# Fitting a nanobody to the helices of a YfgM protein

A helical surface that mixes oily and polar side chains poses an awkward problem. A binder has to cover the hydrocarbon closely, yet any amide or charge it strips of water needs a new partner. The site here, on a YfgM family protein from Kingella kingae, is such a surface, with phenylalanine, leucine and alanine lying among glutamine, asparagine and aspartate.

The target sequence: MFDSDITRRSGGGVSLGTENQKAAFFQAQAAQNLANVLLQQKKFDDALAVLNTPVEESFAPVMNEIKGDVLAAQGKTKEAADAYKLALDKLPENSPSRELVQLKAGQL

The starting binder, a 116-residue nanobody: QLQLVESGGGLVQAGGSLRLSCTASGSVVAMGWFRQGPGKEREFVAYIDFLGGTIYYADSVKGRFTISRDNAKNTLYLQMNSLKSEDTAVYYCAALYFRRGLRTVWGKGTRVTVSS

Modelled complex:
């Protein structure tokens, strides 16, 4: 939806970063929602293609969690574990998401 | 390849209303409106995620603008009420769609001029 090059070219960027952060959030949110729909439809290759969409680093944990979900649904247990580990490695220590991702990884 | 066509722009007096439309040539997963005023950078106005149904507005338009959609027509609407001179801008539609990955497309824009 949004052009990340415009974000980087807004000069000093401090006040415009808030609107560009919303644009990045919308792109990442759409990718998450679409990947989950594709996973439910068992369209695994398409889900992975959506999950490879470039996103801001702050969204990497949730993208890796969903990638783990897709890989686990394919029966690719080692790859799923690797994806969940990447998600955990990038989550803040106090993130409420850590327990769920740890549970998913333990159920492999 | 997916195309967006905006319409509904025009000249309106302050306090007036306009409704913008944006029609996509195919299926989309999200759409939004941005605007660029004279001498300003493009800014976010409103956004809707068609899969989750979540709607977002910029603070400057909350309570005055309403985004809505007609899924059957692949069309996004922006109802703009209580228009102010600072709303003068070219309004751009943007969409996110899936075609071998997630892709973004922009419309060519529709001009809105709010006179005092």

Residues are numbered sequentially along each chain, without an antibody numbering scheme. Each mutant is made from the best design so far, the incumbent, and compared with it. All structures and effects on binding are computed predictions, not measurements.

## The 102–104 stretch and its surroundings

Leu102 to Val versus the starting design is a predicted tie. The binder's leucine rests against target Ala31. With valine the pose shifts: the residue meets target Gln27, Ala30 and Ala31, its backbone hydrogen-bonds to Thr53, and binder Leu96 settles against target Phe26. The extra contacts bring no clear advantage, and leucine stays.

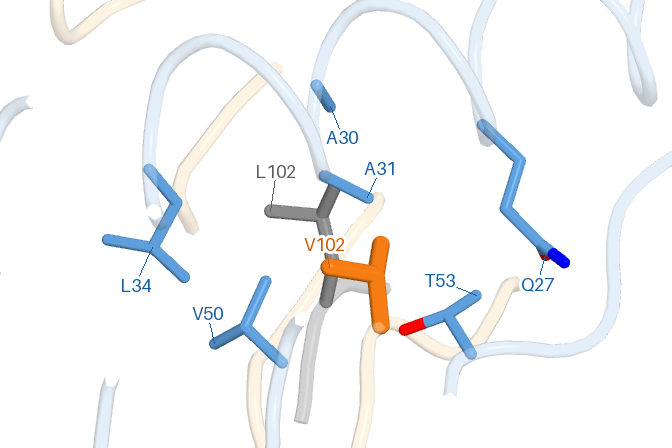
Binder Leu102 to Val near target Gln27, Ala30, Ala31 and Thr53, with the old side chain gray, the new one orange and target residues blue. Only one of the repeated predictions is pictured each time, with dashes for its possible hydrogen bonds; only those that persist from model to model count as bonds in the text.

The predicted consequence of Leu102 to Tyr is weaker binding. Where leucine sits against target Ala31, the mutant cannot be placed reliably. Since valine is tolerated, the larger aromatic ring may be too much for this spot.

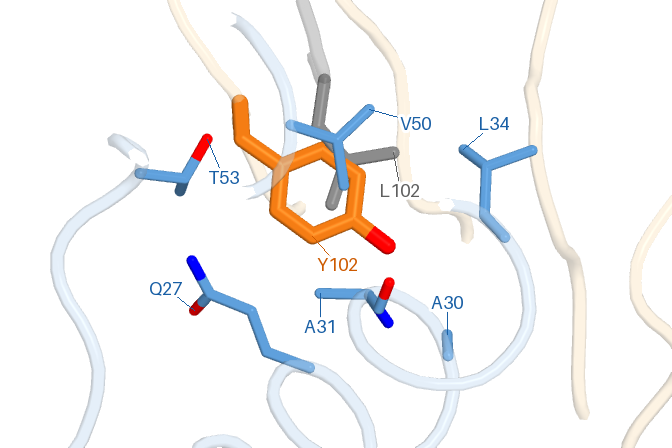
Binder Leu102 to Tyr, with target Gln27, Ala30, Ala31 and Leu34.

The computed effect of Tyr56 to Gln, Ala95 to Phe and Thr104 to Val together is detrimental. In the incumbent, Tyr56 lies against target Phe25 and Phe26 and hydrogen-bonds to Gln29, while Ala95 grazes target Met1 and Thr104 rests on it. The mutant has no dependable pose. Losing the ring at 56 could matter, but the three changes cannot be separated.

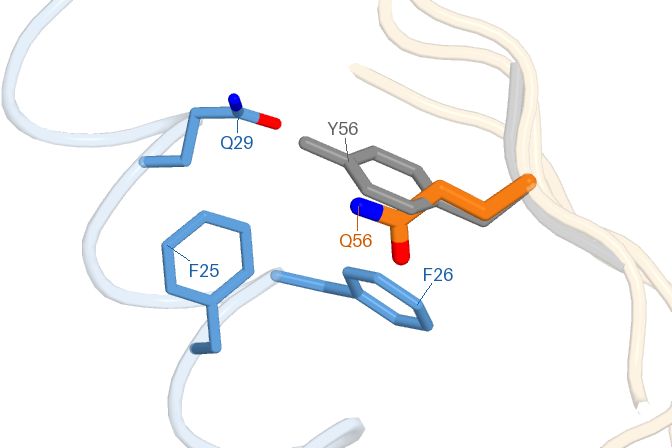
Binder Tyr56 to Gln, laid onto the earlier pose beside target Phe25, Phe26 and Gln29.

Thr104 to Ser greatly strengthens predicted binding, and this mutant becomes the incumbent. Threonine leans on target Met1, whereas serine holds no consistent contact with the target. Dropping a methyl group while keeping the hydroxyl might ease the fit near the target's N-terminus, but the contacts do not explain so large a gain.

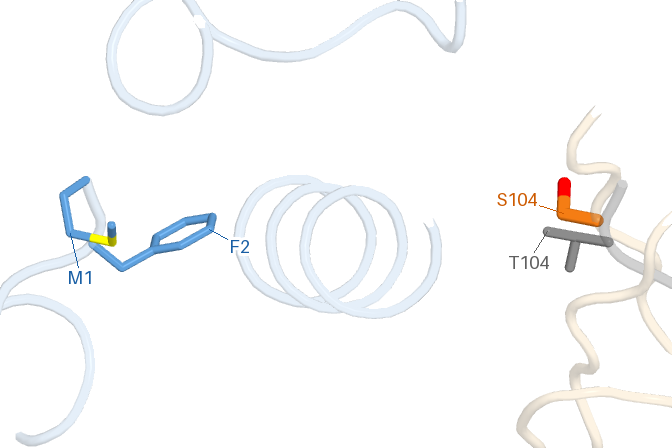
Binder Thr104 to Ser beside target Met1 and Phe2.

## Along the binder's third loop

Asp49 to Glu, Leu96 to Ile and Gly101 to Pro are together expected to be very detrimental to binding. The incumbent's Asp49 hydrogen-bonds to target Asn33, its Leu96 brushes target Phe26, Gln27 and Ala30, and its Gly101 skims target Ala49 and Val50. No convincing complex emerges for the mutant. Proline could restrict the loop's backbone, though either other change might be responsible.

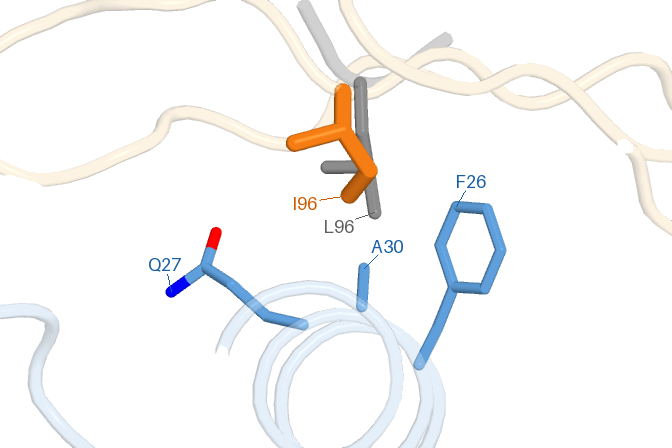
Binder Leu96 to Ile, with target Phe26, Gln27 and Ala30.

Phe98 to Leu, Arg100 to Gly and Ser104 to Asp versus the incumbent: the predicted advantage goes to the incumbent. Phe98 nestles among target Leu34, Asp46 and Val50, but leucine only just reaches the last two. Gly100 now grazes target Ala49 and Asp104 meets target Gln27, where their predecessors have no stable partner.

The pose also moves. Binder Arg42 gains a salt bridge to target Glu19, and binder Tyr47 contacts target Ala30 and hydrogen-bonds to Asn33. Meanwhile binder Phe44 leaves target Lys22 and Phe26, and binder Leu51 leaves target Asn33. The new polar links apparently fail to repay the lost packing.

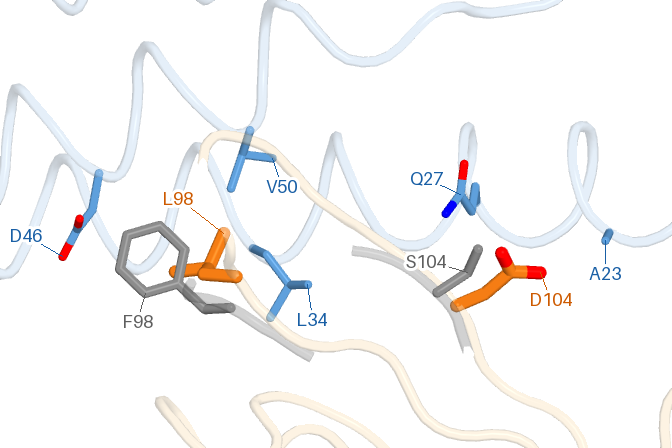
Binder Phe98 to Leu and Ser104 to Asp, with target Gln27, Leu34, Asp46 and Val50.

The modelled consequence of Arg103 to Lys is preserved binding. Neither side chain engages the target steadily and both are positive, which probably explains the tie. Arginine is kept.

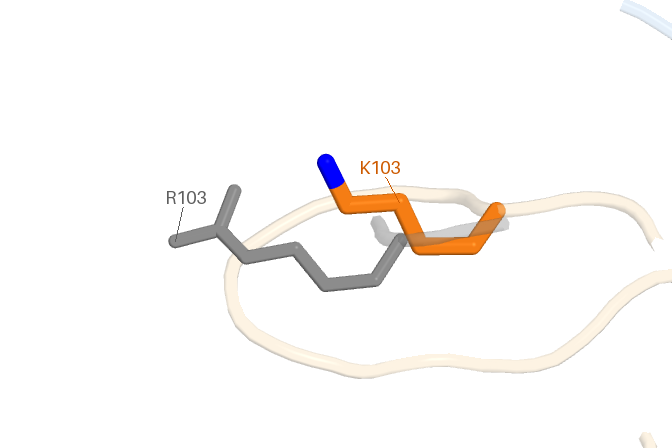
Binder Arg103 to Lys, with no target residue close enough to draw.

## The target's helical face, from Phe25 to Leu34

The predicted effect of Val29 to Met is strongly detrimental. The binder's valine sits against target Leu34, and with methionine no reliable pose is found. A short, branched side chain may fit where a longer, more flexible one cannot.

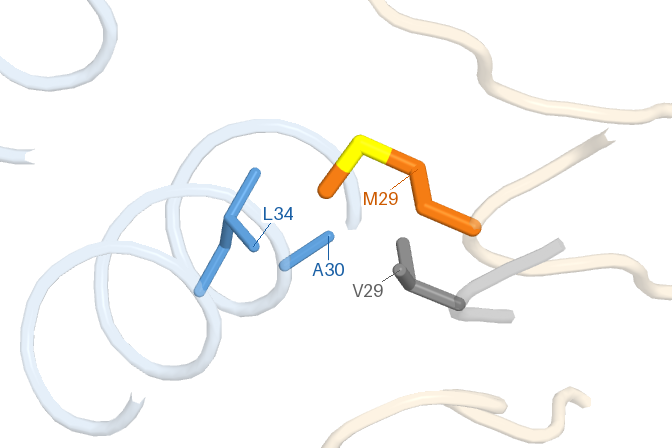
Binder Val29 to Met, with target Ala30 and Leu34.

Tyr47 to Lys greatly weakens computed binding. The binder's tyrosine lies against target Phe26, while the mutant's placement is uncertain. Lysine offers a thin chain and a charge in place of a broad ring, presumably poor cover for a phenylalanine.

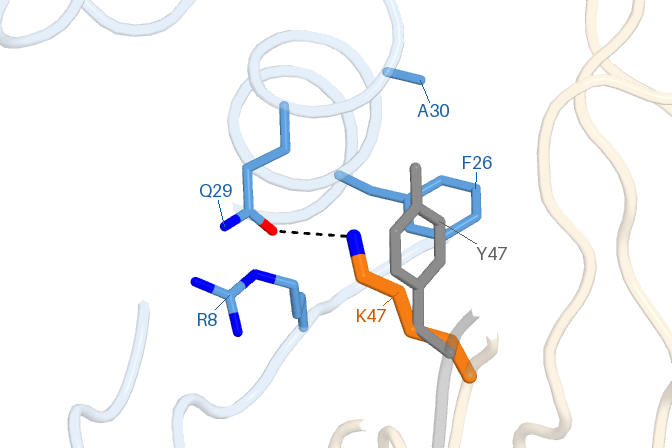
Binder Tyr47 to Lys, with target Arg8, Phe26, Gln29 and Ala30.

Leu51 to Ser is expected to harm binding severely. Leucine spans target Asn33 and Leu34, but serine reaches only Asn33, in a shifted pose that also brings binder Asp49 against that asparagine. The likely cost is the lost hydrophobic contact with Leu34.

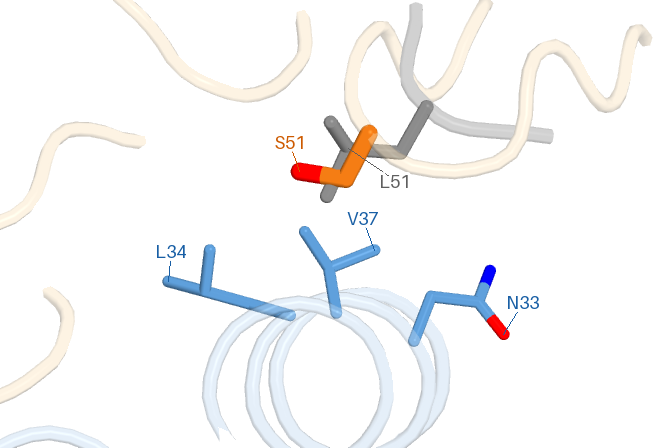
Binder Leu51 to Ser, with target Asn33, Leu34 and Val37.

Phe98 to Tyr versus the incumbent gives a large predicted advantage to the incumbent. The ring keeps its contacts with target Leu34, Asp46 and Val50 and even adds a hydrogen bond to Asp46, so contacts alone do not explain the loss. Perhaps taking the hydroxyl and carboxylate out of water costs more than their bond returns.

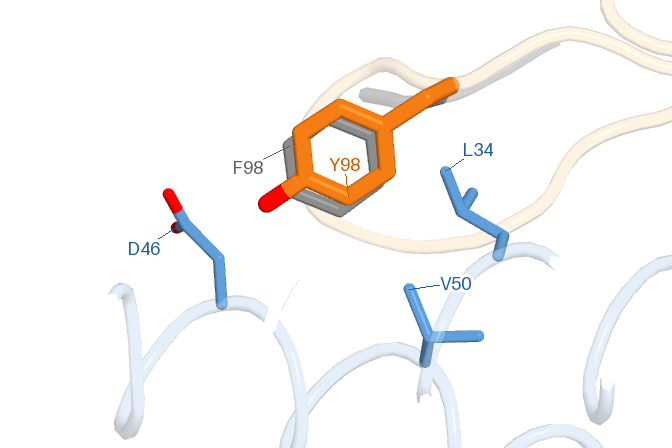
Binder Phe98 to Tyr among target Leu34, Asp46 and Val50.

The computed consequence of Tyr56 to Leu is weaker binding. Tyrosine covers target Phe25 and Phe26 and hydrogen-bonds to Gln29, whereas leucine meets Lys22 as the binder shifts. Binder Phe44 trades target Lys22 and Phe26 for Ala23 and a backbone hydrogen bond to Asn20. Binder Phe34 also reaches target Ala23, and binder Leu102 loses target Ala30. Hydrophobicity alone seems unable to replace tyrosine's ring and hydroxyl.

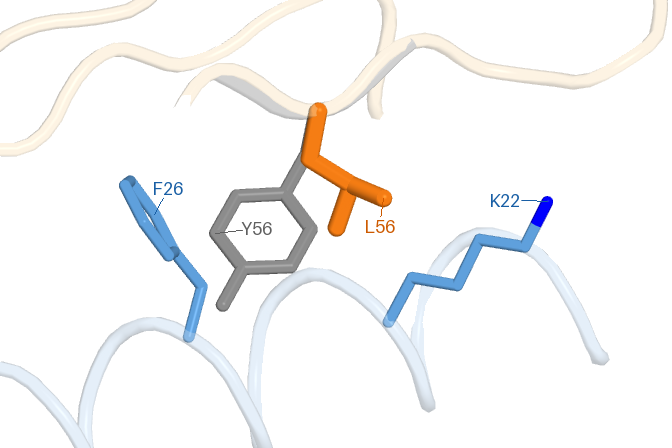
Binder Tyr56 to Leu near target Lys22 and Phe26, with the old binder laid onto the new pose.

## Around target Ala30, Ala31 and Asn33

The modelled effect of Leu96 to Val, Gly101 to Ala and Leu102 to Asp is highly unfavorable. The incumbent's Leu96 and Gly101 make only glancing contacts, but its Leu102 covers target Gln27, Ala30 and Ala31. The mutant finds no trustworthy pose. A carboxylate facing alanine methyl groups is a plausible culprit, although it is not tested alone.

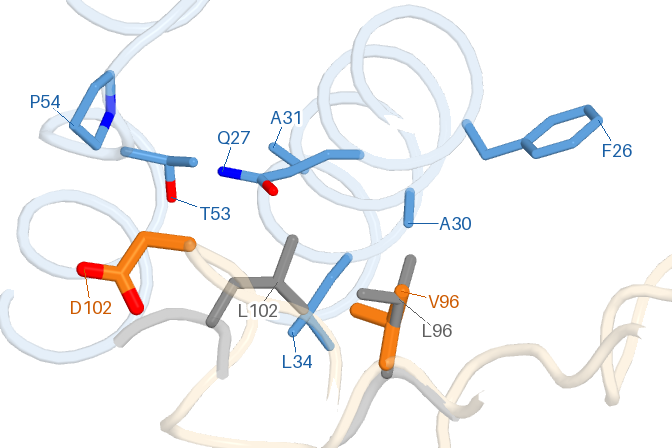
Binder Leu102 to Asp and Leu96 to Val, laid onto the earlier pose by target Phe26, Gln27, Ala30 and Ala31.

Leu102 to Gly sharply weakens predicted binding. It removes the side chain that covers target Gln27, Ala30 and Ala31, and the complex can no longer be modelled with confidence. Read alongside valine and tyrosine, this suggests the spot needs some hydrocarbon, within a size limit, though glycine may also loosen the loop.

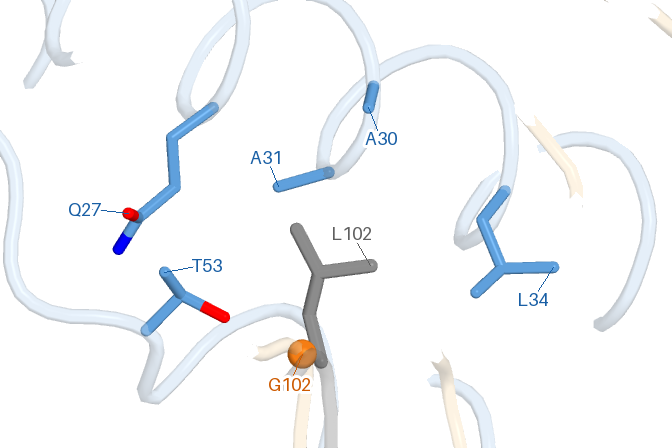
Binder Leu102 to Gly, laid onto the earlier pose by target Gln27, Ala30 and Ala31.

Asp49 to Glu, Arg100 to Gly and Ser104 to Thr are expected to be much worse for binding than the incumbent. Glutamate keeps the hydrogen bond to target Asn33, Gly100 brushes target Ala49, and Thr104 returns to target Met1. Elsewhere, binder Leu96 gains target Gln27 and binder Tyr56 loses target Phe25. Undoing the earlier serine change is the natural suspect, since that swap alone has a large effect, but the others may contribute.

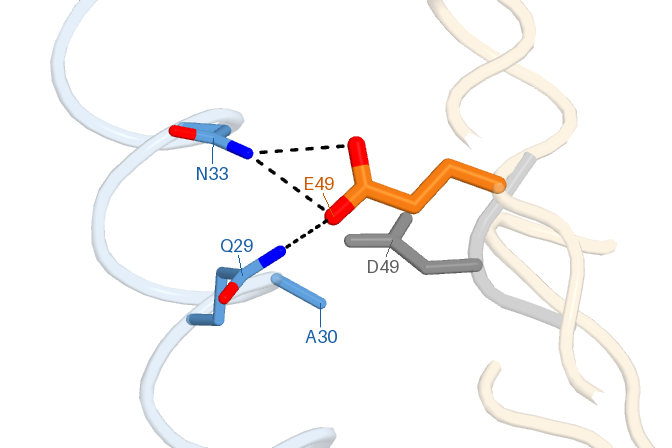
Binder Asp49 to Glu, with target Gln29, Ala30 and Asn33.

Binder Ala30 to Gly, Gly52 to Lys and Arg100 to Gly versus the incumbent: the predicted advantage goes to the mutant, and all three changes are carried forward. Lys52 lies along target Asn33, which glycine scarcely reaches. Binder position 30 has no lasting target contact either way, Gly100 grazes target Ala49, and binder Tyr56 loses its hydrogen bond to target Gln29. Lysine's long chain may add useful cover, but no change can be credited individually.

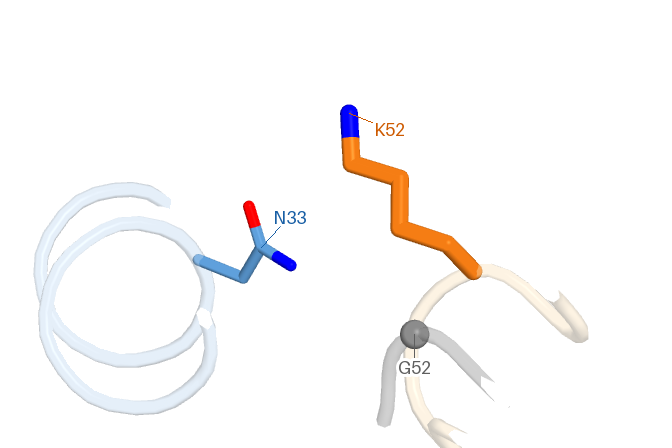
Binder Gly52 to Lys beside target Asn33.

The predicted consequence of changing Val29, Phe98 and Leu102 all to Ile is much weaker binding. Ile29 gives up target Leu34 and merely skims target Ala30. Ile98 keeps target Leu34 but loses Asp46 and Val50. Ile102 keeps target Ala30 and Ala31, exchanging Gln27 for Val50 and a backbone hydrogen bond to Thr53, while binder Trp106 loses target Phe2. All three positions remain hydrophobic, which suggests that shape matters too.

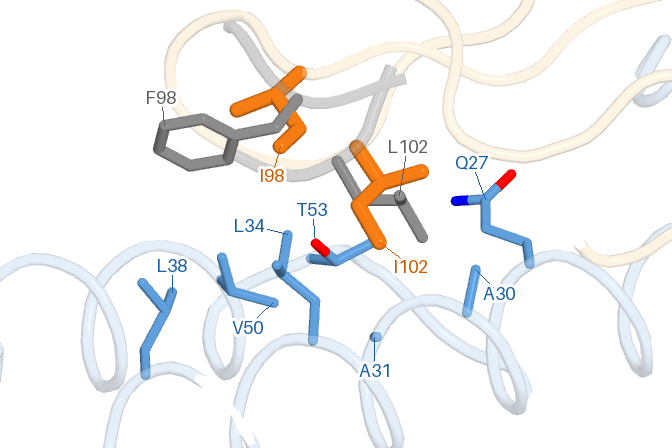
Binder Leu102 to Ile and Phe98 to Ile, with target Ala30, Ala31, Leu34, Val50 and Thr53.

## The whole interface

The best design overall carries Ala30 to Gly, Gly52 to Lys, Arg100 to Gly and Thr104 to Ser. Its predicted binding is far better than the starting design's, and its interface is modelled with moderate confidence.

The final sequence: QLQLVESGGGLVQAGGSLRLSCTASGSVVGMGWFRQGPGKEREFVAYIDFLKGTIYYADSVKGRFTISRDNAKNTLYLQMNSLKSEDTAVYYCAALYFRGGLRSVWGKGTRVTVSS

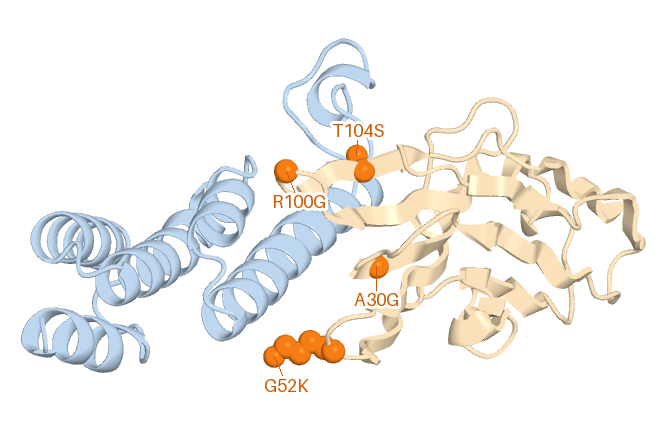
The final complex, with the target pale blue, the binder pale orange and side chains that differ from the start as orange spheres.

In this complex, binder Ser104 and Trp106 hydrogen-bond to the backbone of target Met1 and Phe2, respectively. Both join binder Phe34, Ala94 and Leu96 around target Phe2. One possible liability is binder Arg42, which sits near the like charge of target Arg9.

The predictions favor a binder that covers this target with closely fitted hydrophobic groups. Target Phe25 and Phe26 call for aromatic partners, supplied by binder Tyr47 and Tyr56 with Phe44 alongside. Target Leu34 is best served by binder Val29, Leu51 and Phe98. Over target Ala30 and Ala31, position 102 suits a moderate aliphatic side chain, leucine or valine. At 104 serine is preferred to threonine, and Asp49 and Lys52 are compatible partners for target Asn33, though neither is tested alone.

The predictions disfavor methionine at 29, lysine at 47, serine at 51, leucine at 56, tyrosine at 98, and glycine or tyrosine at 102. They also caution against judging a change by the polar links it adds: here, mutants with a new hydrogen bond or salt bridge can still fare worse than a design that keeps its snug nonpolar fit.